The binder covers a stretch of β-strands, their adjoining loops and one helical leucine on the target, a PqqD family protein from the FCB group. This surface mixes aliphatic side chains with charged and polar groups, and the 90-residue minibinder meets it mainly through helix 2.

Target sequence: MKPKSNLRLRKIGRQYMIVNTRQENVDLSDVFTLNETAAGLWQQMIQGTTAPEELADWLCEIYEVDRETALQDVKKQLAQWKAYGLID

Starting binder sequence: RSILEKLRDFVKELRKGKKNGIPAHVLFVYFIYYLRQVLDDVKKYPFSKYTKRELKKILLKVTDNLIKLVKSEDNKRILRENKEKIKAMQ

Here is the predicted structure of the unmutated complex.
């Protein structure tokens, strides 16, 4: 499970967004924006950390959240990204 | 940092992206999202007439340059529509 290689995460002003670098005619309604936490998870996955348990551990290091809540949030986030086709 | 300094830095980043081979449609997306944030801020906060005039000048120049670079007619149309929003800044 990993981010698709043609997707690029970038912070633009106050927003993080994922943009497809191969698609010339971009529908602006299809651009994904991420909050800071979700962007951090995406960056961890880009760096090779893709197991939900490891991602949850990373969240607990950065935020004041219990591990069970963090794991549920990670699993929910990964499911959403997979359903939208952002991760394999 | 001021809104003008942030915009000038953003324009520098777009130029670096172009030189580094970032596709025009990606630069277009970056600009449209940044522009939306600037337009929202101008509605929300009382910036000086000088600041608004300088923002307008820079934004119009980037818009015109991107119209030349993007190939999609839909993207050109979006840029022209947003150009009118920039002109209407008060």
């Amino acid at each position: 499970m990993k981010p698709k290689s043609n997707l690029r995460l970038r912070k633009i002003g106050r927003q993080y967004m994922i943009v497809n670098t191969r698609q010339e005619n971009v529908d602006l309604s299809d651009v994904f924006t991420l909050n800071e936490t979700a962007a951090g998870l995406w960056q961890q996955m880009i760096q090779g950390t893709t197991a939900p348990e490891e991602l949850a551990d990373w969240l607990c290091e950065i935020y004041e959240v219990d591990r069970e809540t963090a794991l549920q949030d990670v699993k929910k986030q990964l499911a959403q990204w997979k359903a939208y086709g952002l991760i394999d | 940092r001021s809104i003008l300094e942030k915009l000038r830095d953003f324009v520098k980043e777009l130029r670096k992206g172009k030189k580094n081979g970032i596709p025009a449609h990606v630069l277009f997306v970056y600009f449209i999202y940044y522009l939306r944030q600037v337009l929202d801020d101008v509605k929300k906060y009382p910036f000086s007439k000088y600041t608004k005039r300088e923002l307008k000048k820079i934004l119009l120049k980037v818009t015109d340059n991107l119209i030349k670079l993007v190939k999609s007619e839909d993207n050109k149309r979006i840029l022209r529509e947003n150009k009118e929003k920039i002109k209407a800044m008060q």

All structures, and all effects of substitutions on binding, are computed rather than measured. Each variant is compared with its parent, the best design up to that point.

Asp41→Glu lengthens a helix 2 residue that forms a salt bridge with target Arg14. The substitution is predicted to be deleterious, and the variant cannot be placed reliably on the target. Since the charge is conserved, the salt bridge may depend on side-chain length.

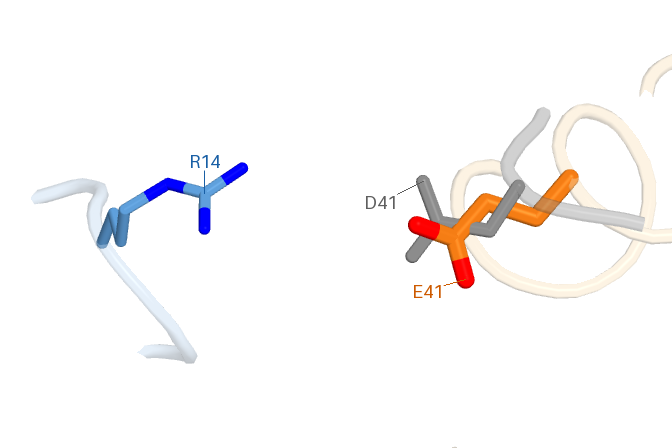
Asp41→Glu beside target Arg14, with the old side chain in gray, the new one in orange and the target in blue. In every panel, a dashed line is a polar contact in that particular model; a bond that most other predictions lack is treated as absent in the text.

Pro23→Tyr alters a loop residue with no steady target contact, while Tyr34→Val shrinks a helix 2 residue resting on target Ile12 and Gly13. Together they are expected to reduce affinity. No dependable binding mode emerges; lost aromatic packing or a loosened loop could be responsible.

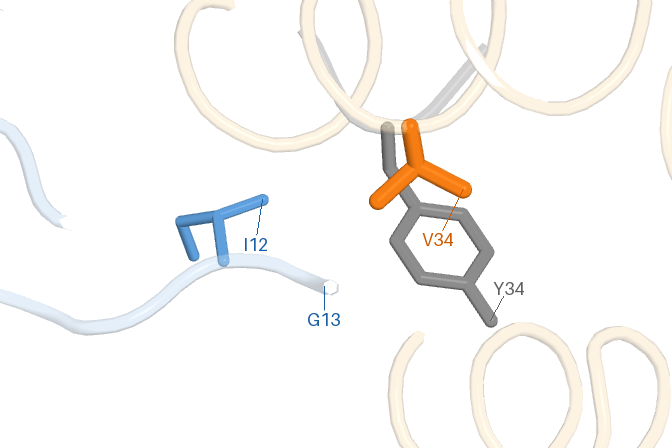
Tyr34→Val, superposed on the parent's pose, near target Ile12 and Gly13.

His25→Asn and Tyr30→Phe both lie in helix 2. The histidine hydrogen-bonds to the backbone of target Gln23 and touches target Gln23, Glu24 and Val26; the tyrosine lies against target Arg10 and Ile12. The pair is predicted to be neutral, and the parent is retained. Asparagine keeps only the hydrogen bond, whereas phenylalanine adds target Lys11, Gln15 and Met17 to the ring's contacts. Packing also shifts elsewhere, so gains and losses may cancel.

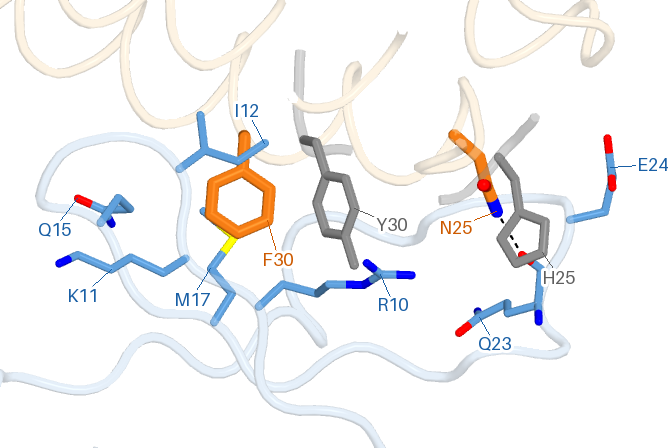
Tyr30→Phe and His25→Asn with target Arg10, Ile12, Met17, Gln23 and Glu24.

Val26→Pro replaces a helix 2 contact with target Thr21, and Ser72→Ala removes a loop hydroxyl at a position that hydrogen-bonds to target Asn25. Lower affinity is expected. The modelled complex is too uncertain to interpret, though proline tends to disturb helices and alanine's side chain cannot hydrogen-bond.

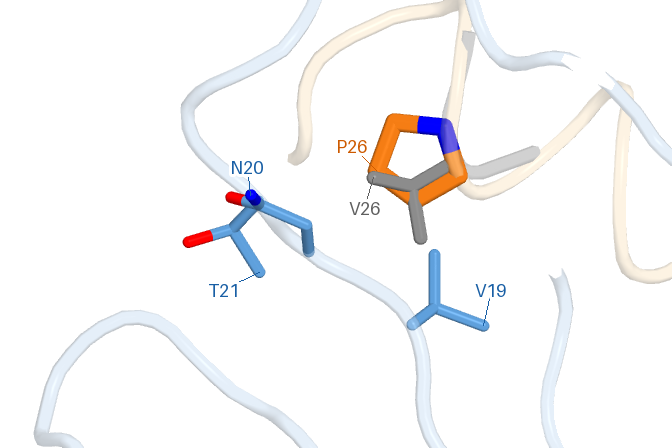
Val26→Pro, overlaid on the parent's pose, with target Val19, Asn20 and Thr21.

Gln37→Thr shortens a helix 2 residue that hydrogen-bonds to target Gln15 and to the backbone of target Ile12 and Arg14. This change is predicted to be deleterious and leaves the binding geometry unresolved. Threonine is probably too short to reach the same partners.

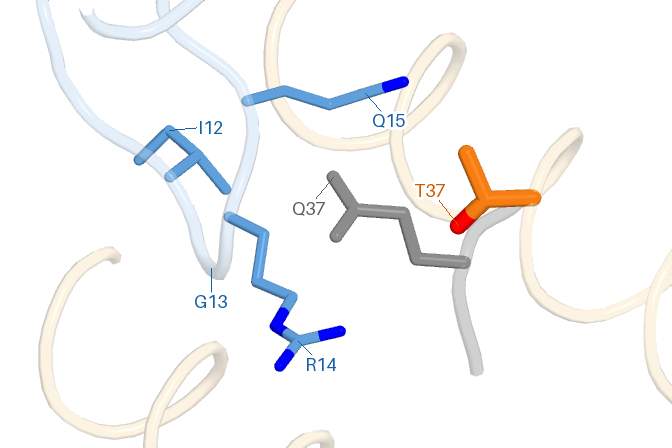
Gln37→Thr beside target Ile12, Gly13, Arg14 and Gln15.

Tyr33→Asp is combined with Asn75→His. The tyrosine, in helix 2, sits against target Met17 and Val31 and hydrogen-bonds to the backbone of target Leu28; the asparagine, in helix 4, only grazes target Glu24, Asn25 and Val26. The variant is expected to reduce affinity and has no well-defined pose. A carboxylate facing nonpolar side chains is a plausible cause, although the histidine may contribute.

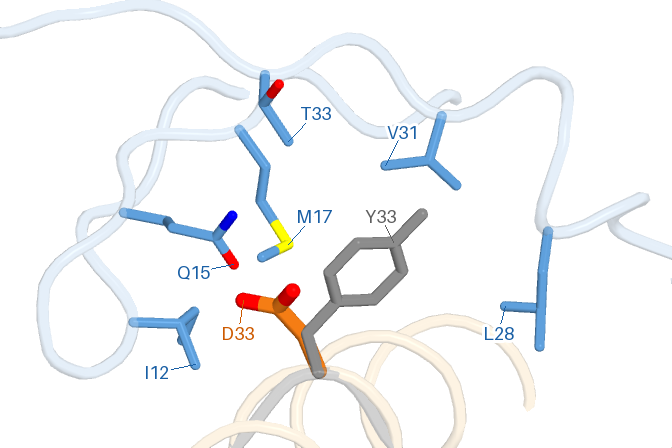
Tyr33→Asp, superposed on the parent's pose, among target Met17, Leu28 and Val31.

Tyr33→Phe removes the hydroxyl of that same tyrosine, and Ser72→His replaces the loop serine bonded to target Asn25. The combination is predicted to be strongly beneficial and becomes the parent. Phenylalanine gives up the backbone hydrogen bond but stays against target Met17 and Val31, histidine lies on target Glu24 and Asn25, and binder Tyr30 gains target Val19. A fully nonpolar ring may suit its surroundings better, and histidine may cover more of the target loop, but their shares cannot be separated.

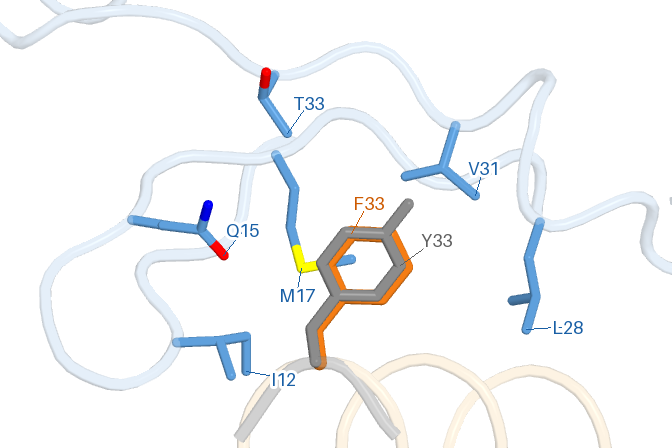
Tyr33→Phe with target Met17, Leu28 and Val31.

Phe10→Asn puts a small amide in place of a helix 1 ring that contacts target Ile12. Affinity is expected to fall. Asparagine scarcely reaches the isoleucine, suggesting that this nonpolar side chain needs a larger, hydrophobic partner.

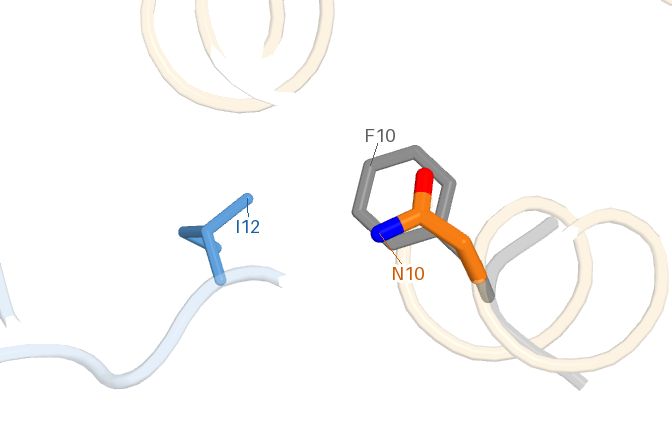
Phe10→Asn next to target Ile12.

Ile22→Glu changes a loop residue that has no persistent target partner, and Asp74→Lys reverses a helix 4 charge that just brushes target Asn25. The result is predicted to be beneficial, and both substitutions are carried forward. Glutamate forms a salt bridge with target Arg8, while lysine hydrogen-bonds to the backbone of target Val26. Either new polar link could account for the gain.

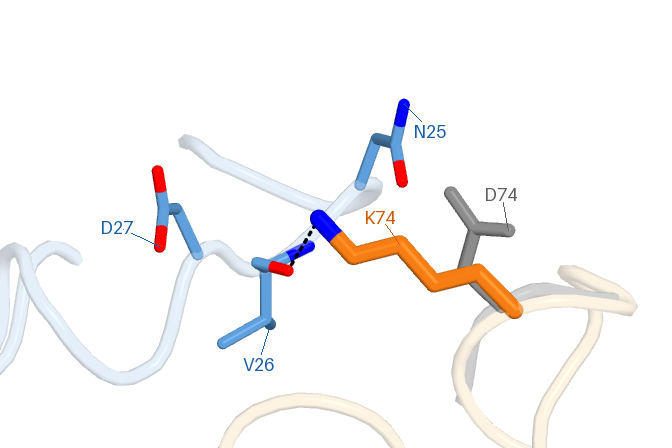
Asp74→Lys near target Asn25, Val26 and Asp27.

Gln37→Tyr introduces a ring where the amide bonds to target Ile12, Arg14 and Gln15. It is expected to reduce affinity. Tyrosine leans on target Gly13 and Arg14 without those hydrogen bonds, and binder Phe10, Tyr34 and Asn75 also lose contacts. With both threonine and tyrosine disfavored, the site appears to need glutamine's particular reach and bonding groups.

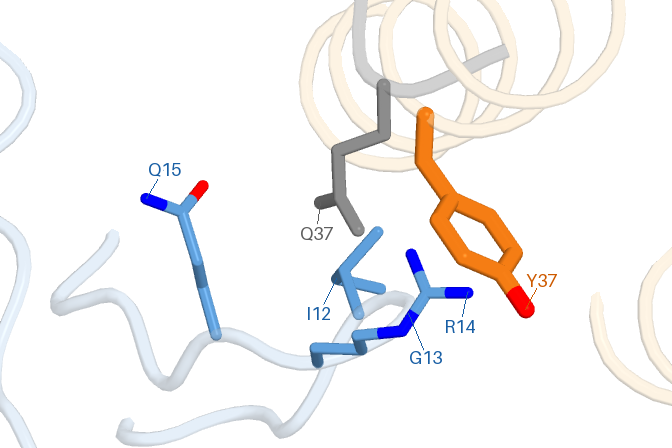
Gln37→Tyr against target Ile12, Gly13, Arg14 and Gln15.

Asn75→Gln extends a helix 4 amide that, in the current parent, hydrogen-bonds to the backbone of target Glu24. The substitution is expected to enhance affinity and is kept. That bond persists, and binder His25 gains bonds to the backbone of target Asn20 and Gln23, plus contact with target Thr21, although binder Lys74 loses its backbone bond. The extra methylene may let the target loop settle better against helix 2.

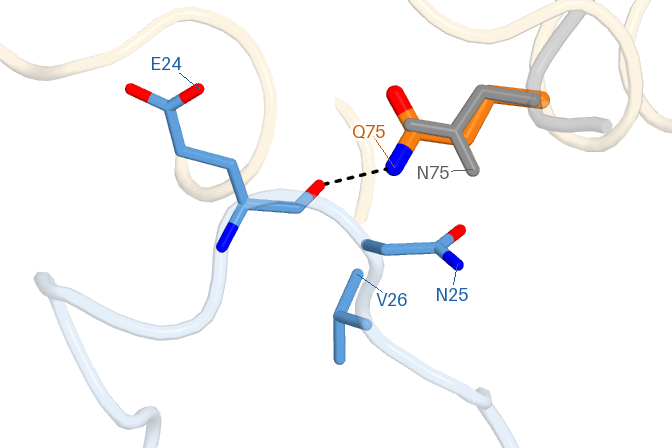
Asn75→Gln with target Glu24, Asn25 and Val26.

His72→Ser and Gln75→Thr shorten two residues that hydrogen-bond to the backbone of target Glu24, the histidine also resting on target Glu24 and Asn25. The predicted effect is deleterious. Neither replacement holds a steady contact, and binder His25 loses its bonds to target Asn20 and Gln23. Longer side chains here seem to support the wider network around this target loop.

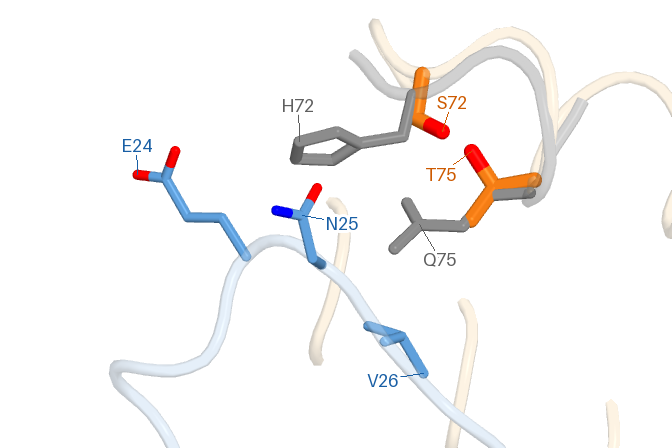
His72→Ser and Gln75→Thr beside target Glu24, Asn25 and Val26.

Glu22→Met removes the charge paired with target Arg8, and Val29→Trp enlarges a helix 2 residue touching target Val26 and Val31. This variant is expected to reduce affinity sharply. Methionine finds no lasting partner. Tryptophan additionally reaches target Asp27 and Leu28, but binder Phe28 and Ile32 lose target Leu28, and binder Val26 loses target Thr21. Despite some new contacts elsewhere, crowding by the indole may compound the loss of the salt bridge.

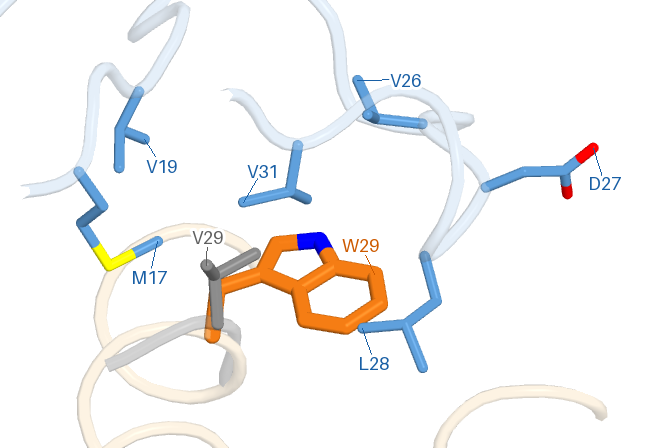
Val29→Trp among target Val26, Asp27, Leu28 and Val31.

His25→Asp replaces a residue that now hydrogen-bonds to the backbone of target Asn20, Thr21 and Gln23 and nestles along that loop. The substitution is predicted to be strongly deleterious. Aspartate bonds instead to the backbone of target Asn25 and Val26, while binder Val26, His72 and Gln75 each lose a contact. Unlike histidine, or the asparagine tolerated in an earlier pair, a carboxylate cannot donate hydrogen bonds, and it may also be repelled by target Glu24.

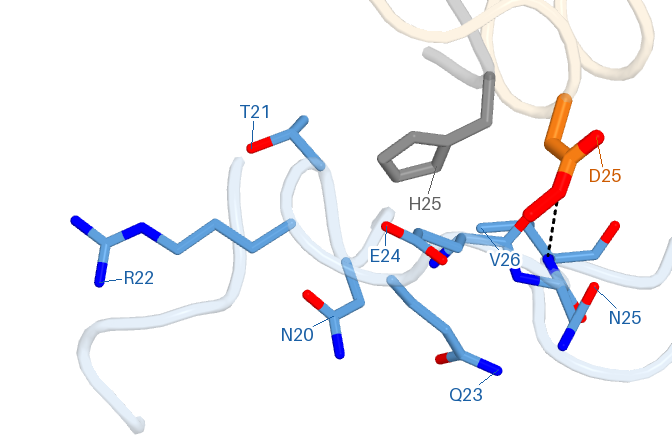
His25→Asp alongside target residues Asn20 through Val26.

Tyr30→Trp enlarges the ring lying on target Arg10, Ile12 and Val19, and Lys74→Asn removes a charge that now pairs with target Asp27. Reduced affinity is expected. Tryptophan keeps target Arg10 and Ile12 but not Val19, and asparagine merely skims target Val26. The missing salt bridge, a poorer ring fit or both may be the cause.

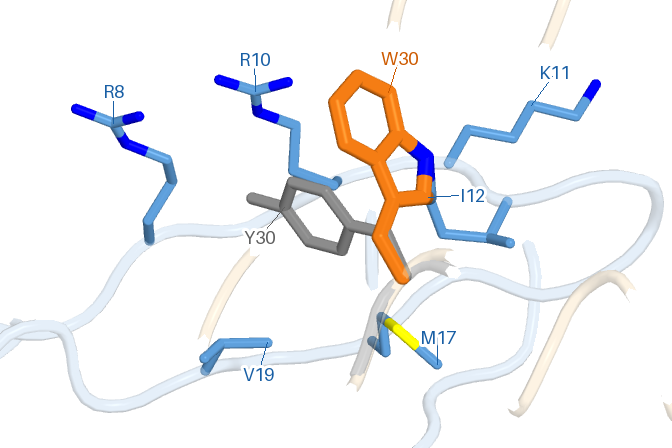
Tyr30→Trp with target Arg10, Ile12 and Val19.

Phe28→Arg and Arg36→Met are both in helix 2, where the phenylalanine covers target Val26 and Leu28 and the original arginine has only marginal contact with target Leu28. The pair is predicted to be highly deleterious. The new arginine hydrogen-bonds to the backbone of target Val26, methionine makes no stable contact, and the contacts of binder His25, Val26 and Tyr30 rearrange. Trading hydrophobic cover for a charge is the likelier cause, though it is not tested alone.

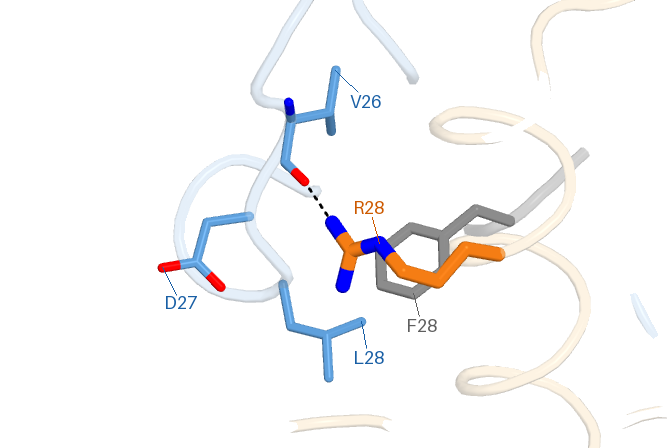
Phe28→Arg near target Val26, Asp27 and Leu28.

Glu22→Asp shortens the partner of target Arg8, and Val26→His replaces a binder residue seated on target Val19 and Thr21. A large reduction in affinity is expected. Aspartate loses the salt bridge and only brushes target Arg10, histidine has no steady contact, and binder His25 loses its bond to target Asn20 and its packing against target Thr21. The acid may be too short, and the imidazole too bulky or polar for the valine's place.

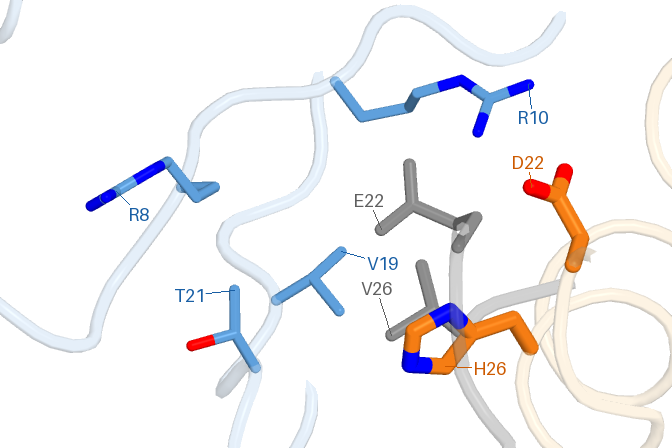
Val26→His and Glu22→Asp with target Arg8, Arg10, Val19 and Thr21.

The best design overall carries Ile22→Glu, Tyr33→Phe, Ser72→His, Asp74→Lys and Asn75→Gln. It is predicted to bind far better than the starting binder, and its interface is modelled with confidence.

Final binder sequence: RSILEKLRDFVKELRKGKKNGEPAHVLFVYFIFYLRQVLDDVKKYPFSKYTKRELKKILLKVTDNLIKLVKHEKQKRILRENKEKIKAMQ

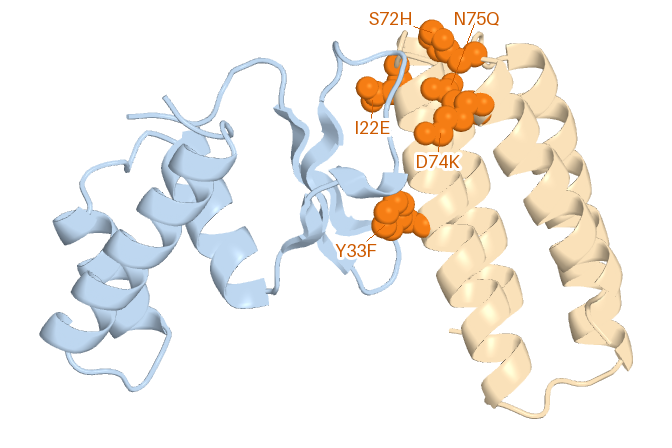
The final complex, with the target in pale blue, the binder in pale orange and the side chains that differ from the start as orange spheres.

Against this target, the predictions favor a largely hydrophobic helix 2 face with closely fitted side chains. Binder Phe33 covers target Met17 and Val31; binder Phe28 and Ile32, joined by Ile78, cover target Leu28; and aromatic rings at binder positions 10, 30 and 34 surround target Ile12. Compact valines appear to suit binder positions 26 and 29.

Around this face, the predictions favor polar residues of matched length. Binder His25 and Gln37 hydrogen-bond to the target backbone, and binder His72 and Gln75 reach target Glu24. Binder Glu22, Asp41 and Lys74 pair with target Arg8, Arg14 and Asp27, respectively. Single substitutions argue against an acid at binder position 25, a small polar residue at 10, threonine or tyrosine at 37, and a longer acid at 41. Paired substitutions suggest, less certainly, avoiding charge at binder positions 28 and 33, tryptophan at 29 and 30, proline or histidine at 26, and short side chains at 22, 34, 72, 74 and 75.